Side-chain replacements in a nanobody against a Nudix hydrolase domain

An acidic protein surface poses a problem of charge: a binder must compensate the carboxylates it covers while accommodating any basic residues among them. The site considered here, on a Nudix hydrolase domain-containing protein from the Parcubacteria group, mixes many glutamates and aspartates with a few arginines. No measurements enter this account; every structure and outcome is computed.

Target sequence: MTEHKKSSAVVIFNDRGELALQLRAVHDDSFPSHWDFAAGGGIDEGEEEKQSAEREVHEELGVEVDAQFITRKHYTYQAWKPGVTRETDLWIYKVQHNGPFAPDLGEVEKIQFFGPEEIKKMMESGTKFHPEFVLTWNDGIVAKALE

Starting nanobody: QVQLQESGGGLVQAGGSLTLSCAVSGLTSNRYLLGWFRQAPGKEREFVAAIRLISRNTYYTDSVKGRFTISRDNAKNTVFLQMNSLKPEDTAVYYCAAIYRRRDGLTLDEDGVDYWGQGTQVTVSS

In silico complex, binder last:
Amino acid sequence: MTEHKKSSAVVIFNDRGELALQLRAVHDDSFPSHWDFAAGGGIDEGEEEKQSAEREVHEELGVEVDAQFITRKHYTYQAWKPGVTRETDLWIYKVQHNGPFAPDLGEVEKIQFFGPEEIKKMMESGTKFHPEFVLTWNDGIVAKALE
Amino acid sequence: QVQLQESGGGLVQAGGSLTLSCAVSGLTSNRYLLGWFRQAPGKEREFVAAIRLISRNTYYTDSVKGRFTISRDNAKNTVFLQMNSLKPEDTAVYYCAAIYRRRDGLTLDEDGVDYWGQGTQVTVSS
Repeated sequence: MTEHKKSSAVVIFNDRGELALQLRAVHDDSFPSHWDFAAGGGIDEGEEEKQSAEREVHEELGVEVDAQFITRKHYTYQAWKPGVTRETDLWIYKVQHNGPFAPDLGEVEKIQFFGPEEIKKMMESGTKFHPEFVLTWNDGIVAKALE
Repeated sequence: QVQLQESGGGLVQAGGSLTLSCAVSGLTSNRYLLGWFRQAPGKEREFVAAIRLISRNTYYTDSVKGRFTISRDNAKNTVFLQMNSLKPEDTAVYYCAAIYRRRDGLTLDEDGVDYWGQGTQVTVSS
């Protein structure tokens, strides 16, 4: 079974070049306790992609931002639900923000800044990341956004 | 705790207008939608309209589009349903509702509602 969705994802950097990552809530229906983009989610009907990205940052992290478009990617991965393949059109944005954030603890267990080398080590050590983040990272999109 | 208190129900002639209000307290997340459901005698509660707290995006069931308008005040303590061009078919108990929007989807049926008000009767006479 294949599920199709349109989503926005937001990469947030501070002024030291570190990424904010969220840890997904332990009770999340999808990829619980996985690290993920700073913010993101489904794009509502009638909502522009940039509006979706900025809304997700506001709803999940409690801050208002002006997001800069990076790229759009089509990704396929195994959903958290067994036997489901997910195909996602992902609009990826970047934001520069030093925090602090006010995370919505219903969906976000915590948000924390990490340096890129630390993230690389976390992935190599088996730390769990949402597949969309892994795919985006492996495509070099985060490294390009830092340039 | 979340509390929802409806007001504004009553008797109105077909073609008339009525405004429902819902006083809201105790919400703990920016991800709630606030909205209205209605239940006619012998029927299940059905979705009418909803509004997001942050973006103010609105959602309507097809039978009320163009006639009903959902809104909220600047202080986000009250949600309103302006009902115009009322029909006898709009007669129902109207319930204020709070719906938590999950990251992967939004369910606008009664099973998706997290909190209900007590209901207010709207009667549209022919």

Residues are numbered sequentially along each chain, not by an antibody scheme. Initially, binder Arg31 (CDR1), Arg52 (CDR2), Arg101 and Arg103 (CDR3) form the salt bridges to the target. Each mutant is built from, and compared with, the best design so far.

1. Replacing Tyr100 with Phe and Arg101 with Met in CDR3 is likely a setback for predicted binding. The tyrosine hydrogen-bonds to target Glu107 and the arginine pairs with target Asp44. Losing both hydroxyl and charge may explain why the mutant cannot be placed reliably.

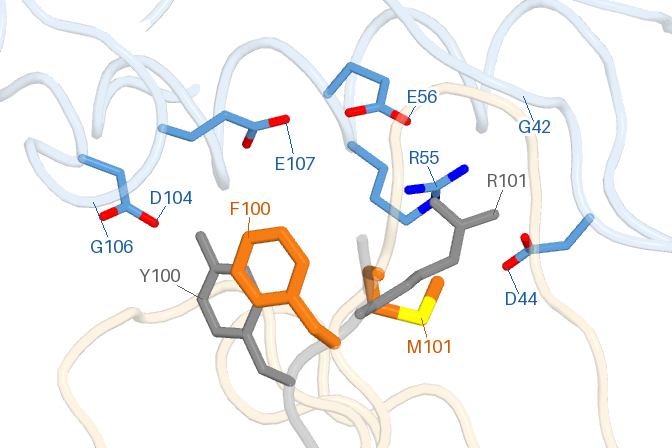
Tyr100 to Phe and Arg101 to Met near target Asp44 and Glu107, with old side chains gray, new ones orange and target residues blue. Here and below, any dashes link polar atoms that lie close in one sampled model; the discussion ignores those that don't recur across predictions.

2. With Ser55 to Asp, Tyr59 to Ile and Asp104 to Tyr, the modelled grip loosens sharply. The original residues contact target Arg55, Asp44 and Ser30 respectively, the last two through hydrogen bonds. No dependable pose emerges, so the responsibility cannot be divided.

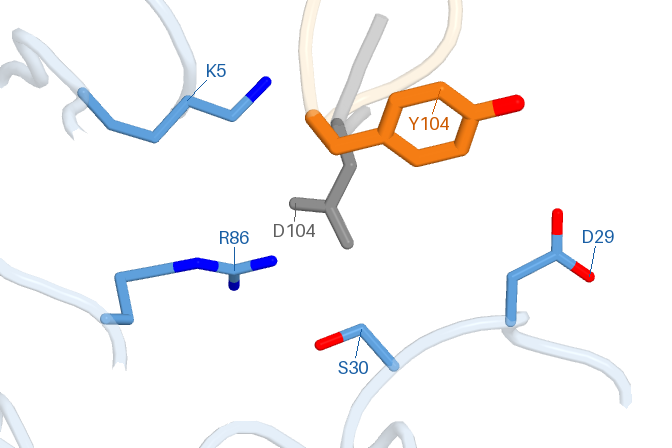
Binder Asp104 to Tyr near target Lys5, Ser30 and Arg86.

3. Combining Ser29 to Gly, Arg52 to Glu and Ile54 to Phe seems to diminish predicted affinity. The pose is uncertain, but glutamate at 52 would face target Asp44 and Glu59, the arginine's former partners, and probably repel them. Also at stake are Ser29's hydrogen bond to target Asp104 and Ile54's fit against target His58 and Glu59.

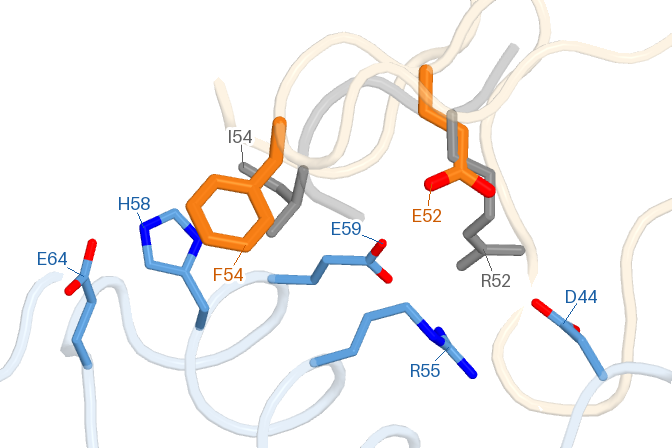
Arg52 to Glu and Ile54 to Phe near target Asp44, His58 and Glu59.

4. For Tyr59 to His with Tyr100 to Arg, the computed outcome is positive for binding, and both are carried forward. His59 rests against target Asp44 instead of hydrogen-bonding to it, and Arg100 has no lasting partner. The gain may be indirect, through added positive charge or rearrangement: binder Asn57 now hydrogen-bonds to target Asp44 and Glu47, and Arg101 trades Asp44 for Glu59, although Arg31 loses salt bridges.

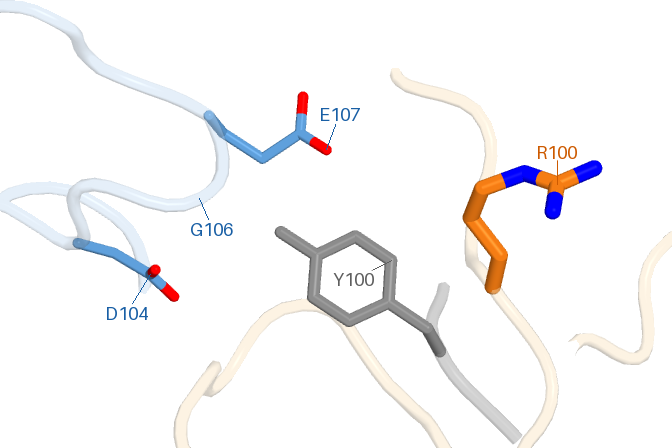
Tyr100 to Arg near target Asp104, Gly106 and Glu107.

5. Per the model, Asn57 to Glu, Arg101 to Lys and Arg102 to Asp together probably lower affinity greatly. Arg101 pairs with Glu56, Glu59 and Glu60 on a target helix, whereas Arg102 has no regular partner. The mutant's placement is unresolved, but added acids, including one at 57 beside target Asp44 and Glu47, plausibly cause repulsion.

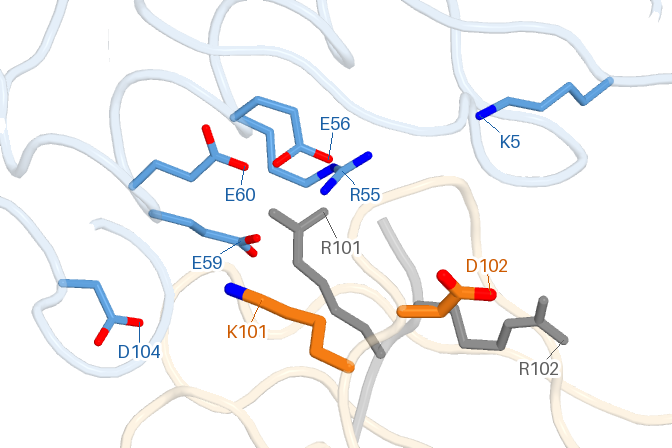
Arg101 to Lys and Arg102 to Asp near target Lys5, Glu56, Glu59 and Glu60.

6. Changing Arg52, Arg101 and Arg103 to Lys makes predicted binding much weaker, leaving no credible pose. Arg103 normally pairs with target Asp28 and Glu60 and hydrogen-bonds to Gln22 and the Glu107 backbone. Because charge is conserved, the result suggests that at least one position needs arginine's broad guanidinium group, which can engage several acceptors at once.

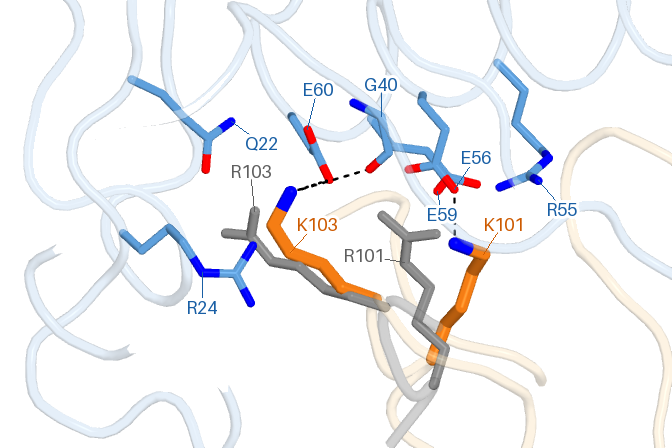
Arg101 to Lys and Arg103 to Lys near target Gln22, Glu56, Glu59 and Glu60.

7. The mutant carrying Arg52 to Tyr, Asn57 to Ile and Asp104 to Gly is likely a major setback in computed affinity. Tyr52 hydrogen-bonds to target Asp44 in place of the arginine's salt bridges. Ile57 lies against target Glu47 and Gln51 without the asparagine's hydrogen bonds, and Gly104 forfeits a salt bridge to target Arg86. Any of these losses could contribute.

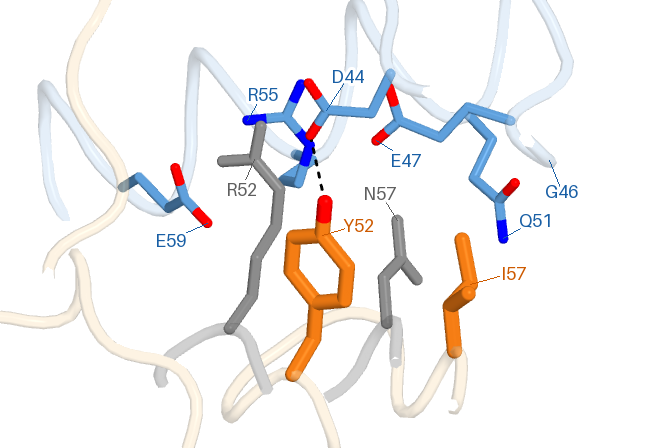
Arg52 to Tyr and Asn57 to Ile near target Asp44, Glu47, Gln51 and Arg55.

8. Under Arg103 to Ala, Gly105 to Asp and Leu106 to Arg, all in CDR3, the predicted grip loosens. The binder shifts, bringing Asp105 against target Lys5, which Arg106 only grazes. Ala103 merely brushes target Arg24, and the loss of the arginine's polar network is the likeliest cause.

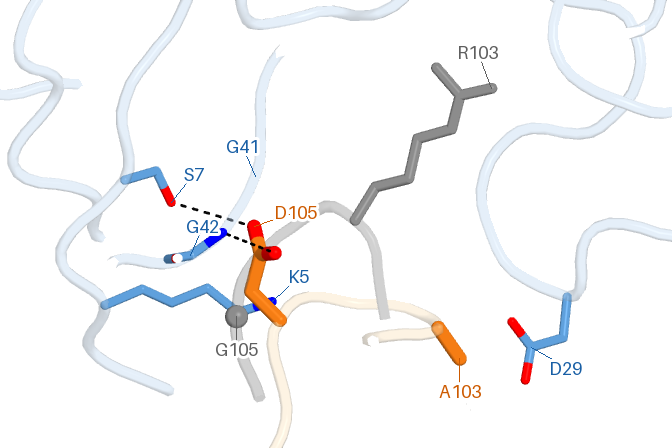
Arg103 to Ala and Gly105 to Asp near target Lys5, Asp29 and Gly42, with the old binder superposed on the new pose.

9. Arg52 to Asp, Ser55 to Asp and Asp104 to Asn seem to diminish modelled affinity severely. The new CDR2 aspartates lie close to target Asp44 and Glu47 respectively, where repulsion is expected. Neutral Asn104 also gives up the salt bridge to target Arg86.

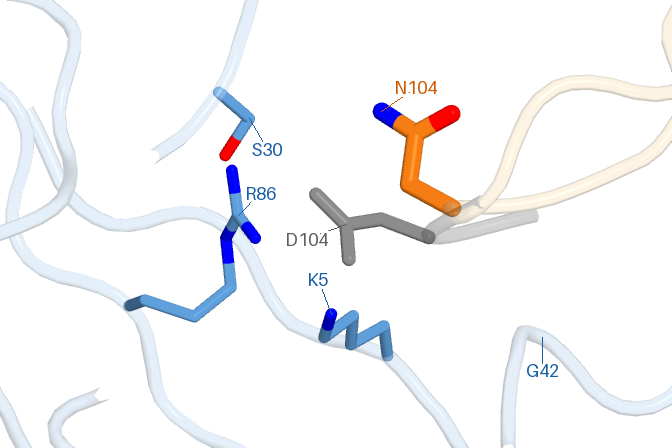
Binder Asp104 to Asn near target Lys5, Gly42 and Arg86.

10. For Arg52 to Tyr, Ser55 to Gly and Gly112 to Ala, the computed outcome is favorable for binding, and all three are retained. Tyr52 hydrogen-bonds to target Asp44 and lies against target Arg55 without the former like-charge opposition, which may outweigh the lost salt bridges. Gly55 and Ala112 make no persistent contact. Tyr52 also appears in mutant 7, so that decline probably owes more to Ile57 or Gly104.

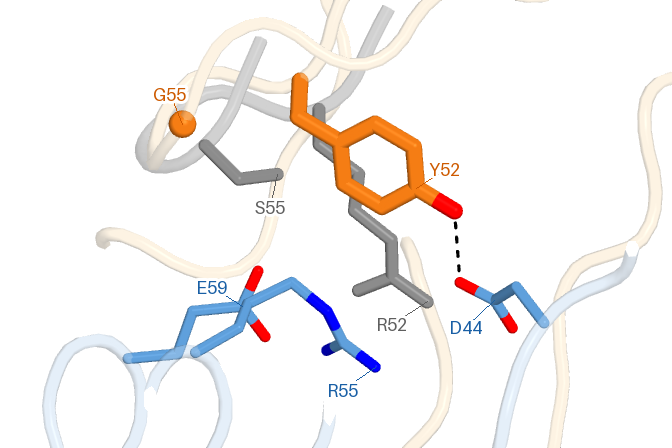
Arg52 to Tyr and Ser55 to Gly near target Asp44, Arg55 and Glu59.

11. According to the model, Ser29 to Asp with Tyr52 to Ile probably lowers affinity steeply. Binder Asp29 faces target Asp104 with a like charge where serine offered a hydrogen bond. Ile52, shorter than tyrosine and lacking its hydroxyl, scarcely reaches target Asp44 and Arg55. Both plausibly cost binding.

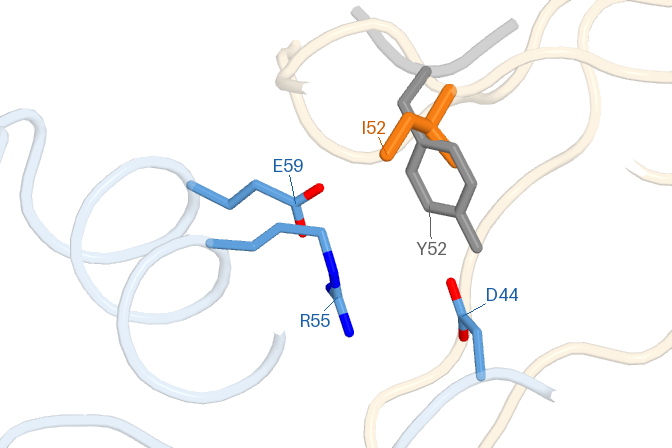
Tyr52 to Ile near target Asp44, Arg55 and Glu59.

12. Asn30 to Leu, Arg56 to Asp and Asp111 to Leu make predicted binding stronger and join the best design so far. Where asparagine meets only target Glu59, Leu30 also covers His58, suggesting that this helix face accepts nonpolar packing. Positions 56 and 111 stay clear of the target, though indirect effects remain possible. Binder Arg101 gains a salt bridge to target Glu59 and loses one to Glu56.

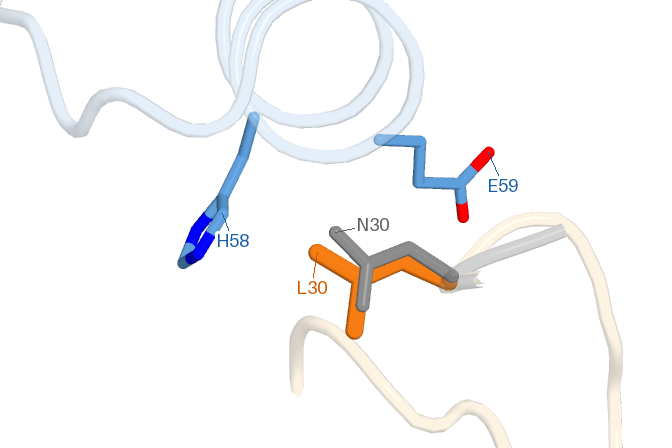
Asn30 to Leu near target His58 and Glu59.

13. Leu30 to Phe, Arg31 to Gln and Arg101 to Tyr are likely a serious setback for predicted binding. Arg31 pairs with target Glu56, Glu59, Glu60 and Glu107, and Arg101 with Asp44 and Glu59. Neutralizing both may be why no trustworthy complex is obtained, and it obscures any effect of the bulkier Phe30.

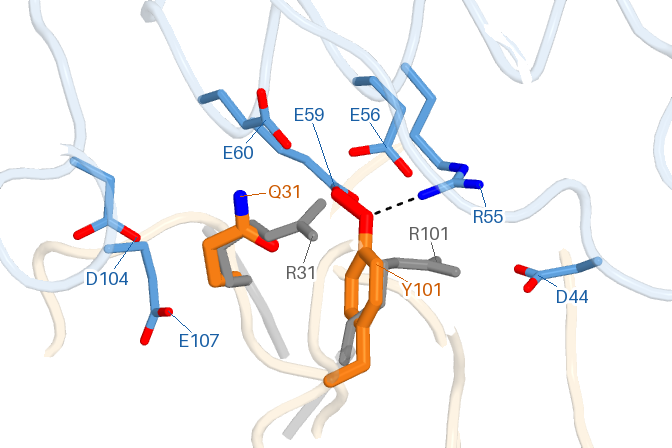
Arg31 to Gln and Arg101 to Tyr near target Asp44, Glu56, Glu59, Glu60 and Glu107.

14. With Arg100 to Lys, Arg101 to Tyr and Asp104 to Trp, the computed grip slackens greatly. The pose is again indeterminate. Arg100 only skims target Glu107, so the likelier causes are the salt bridges surrendered by Arg101 and by binder Asp104, the partner of target Arg86.

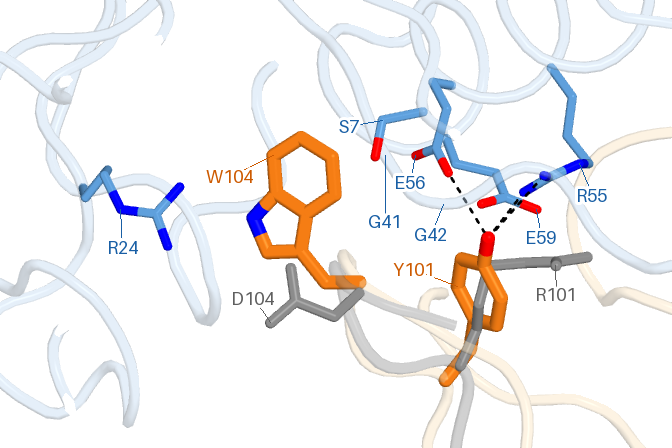
Arg101 to Tyr and binder Asp104 to Trp near target Arg24, Arg55, Glu56 and Glu59.

15. Leu30 to Arg, Asp104 to Leu and Leu106 to His seem to reduce predicted affinity. Arg30 gains hydrogen bonds to the target backbone at His58, Glu59 and Ala102. These apparently fail to offset the losses: Leu104 rests on target Lys5 instead of pairing with Arg86, and His106 keeps little of the leucine's contact with target Asp44.

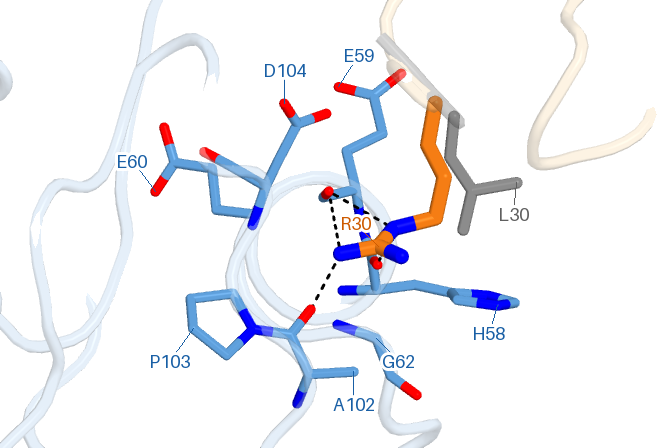
Leu30 to Arg near target His58, Glu59 and Ala102.

16. For Arg101 to His with Leu106 to Thr, the computed outcome is strongly negative for binding. Shorter and mostly neutral, His101 offers a hydrogen bond to target Glu59 in place of salt bridges to Asp44 and Glu59, while Thr106 loses touch with Asp44. Binder Asp104 moves from target Arg86 to Arg24, close to the like charge of Asp28.

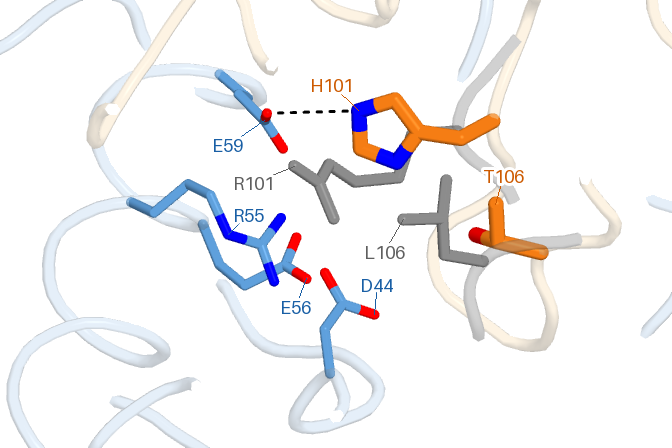
Arg101 to His and Leu106 to Thr near target Asp44, Arg55 and Glu59.

The best design overall is mutant 12, predicted to bind far better than the start and with a confidently modelled interface. It carries the replacements Leu30, Tyr52, Gly55, Asp56, His59, Arg100, Leu111 and Ala112.

Final sequence: QVQLQESGGGLVQAGGSLTLSCAVSGLTSLRYLLGWFRQAPGKEREFVAAIYLIGDNTHYTDSVKGRFTISRDNAKNTVFLQMNSLKPEDTAVYYCAAIRRRRDGLTLDELAVDYWGQGTQVTVSS

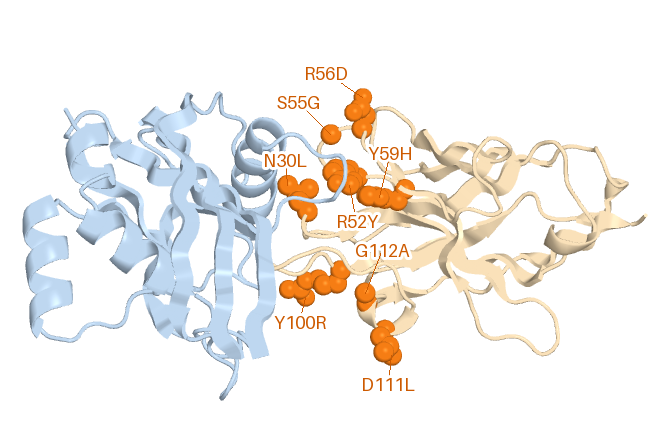
The final complex, with the target pale blue, the binder pale orange and side chains that differ from the start as orange spheres.

The predictions favor arginines at binder positions 31, 101 and 103, engaging the target's acidic helix and nearby Asp28, Asp44 and Glu107. Binder Asp104 supplies the opposite charge for target Arg86. Every mutant altering one of these four fares worse, although none changes it alone. Around this core, the predictions favor tyrosine at 52, between target Asp44 and Arg55; aliphatic side chains at 30 and 54, against target His58 and Glu59; leucine at 106, beside target Asp44; and a hydrogen-bonding serine at 29. They disfavor exchanging the core arginines for lysine or neutral residues, and placing acids at 29, 52, 55 or 57, where the target already presents carboxylates.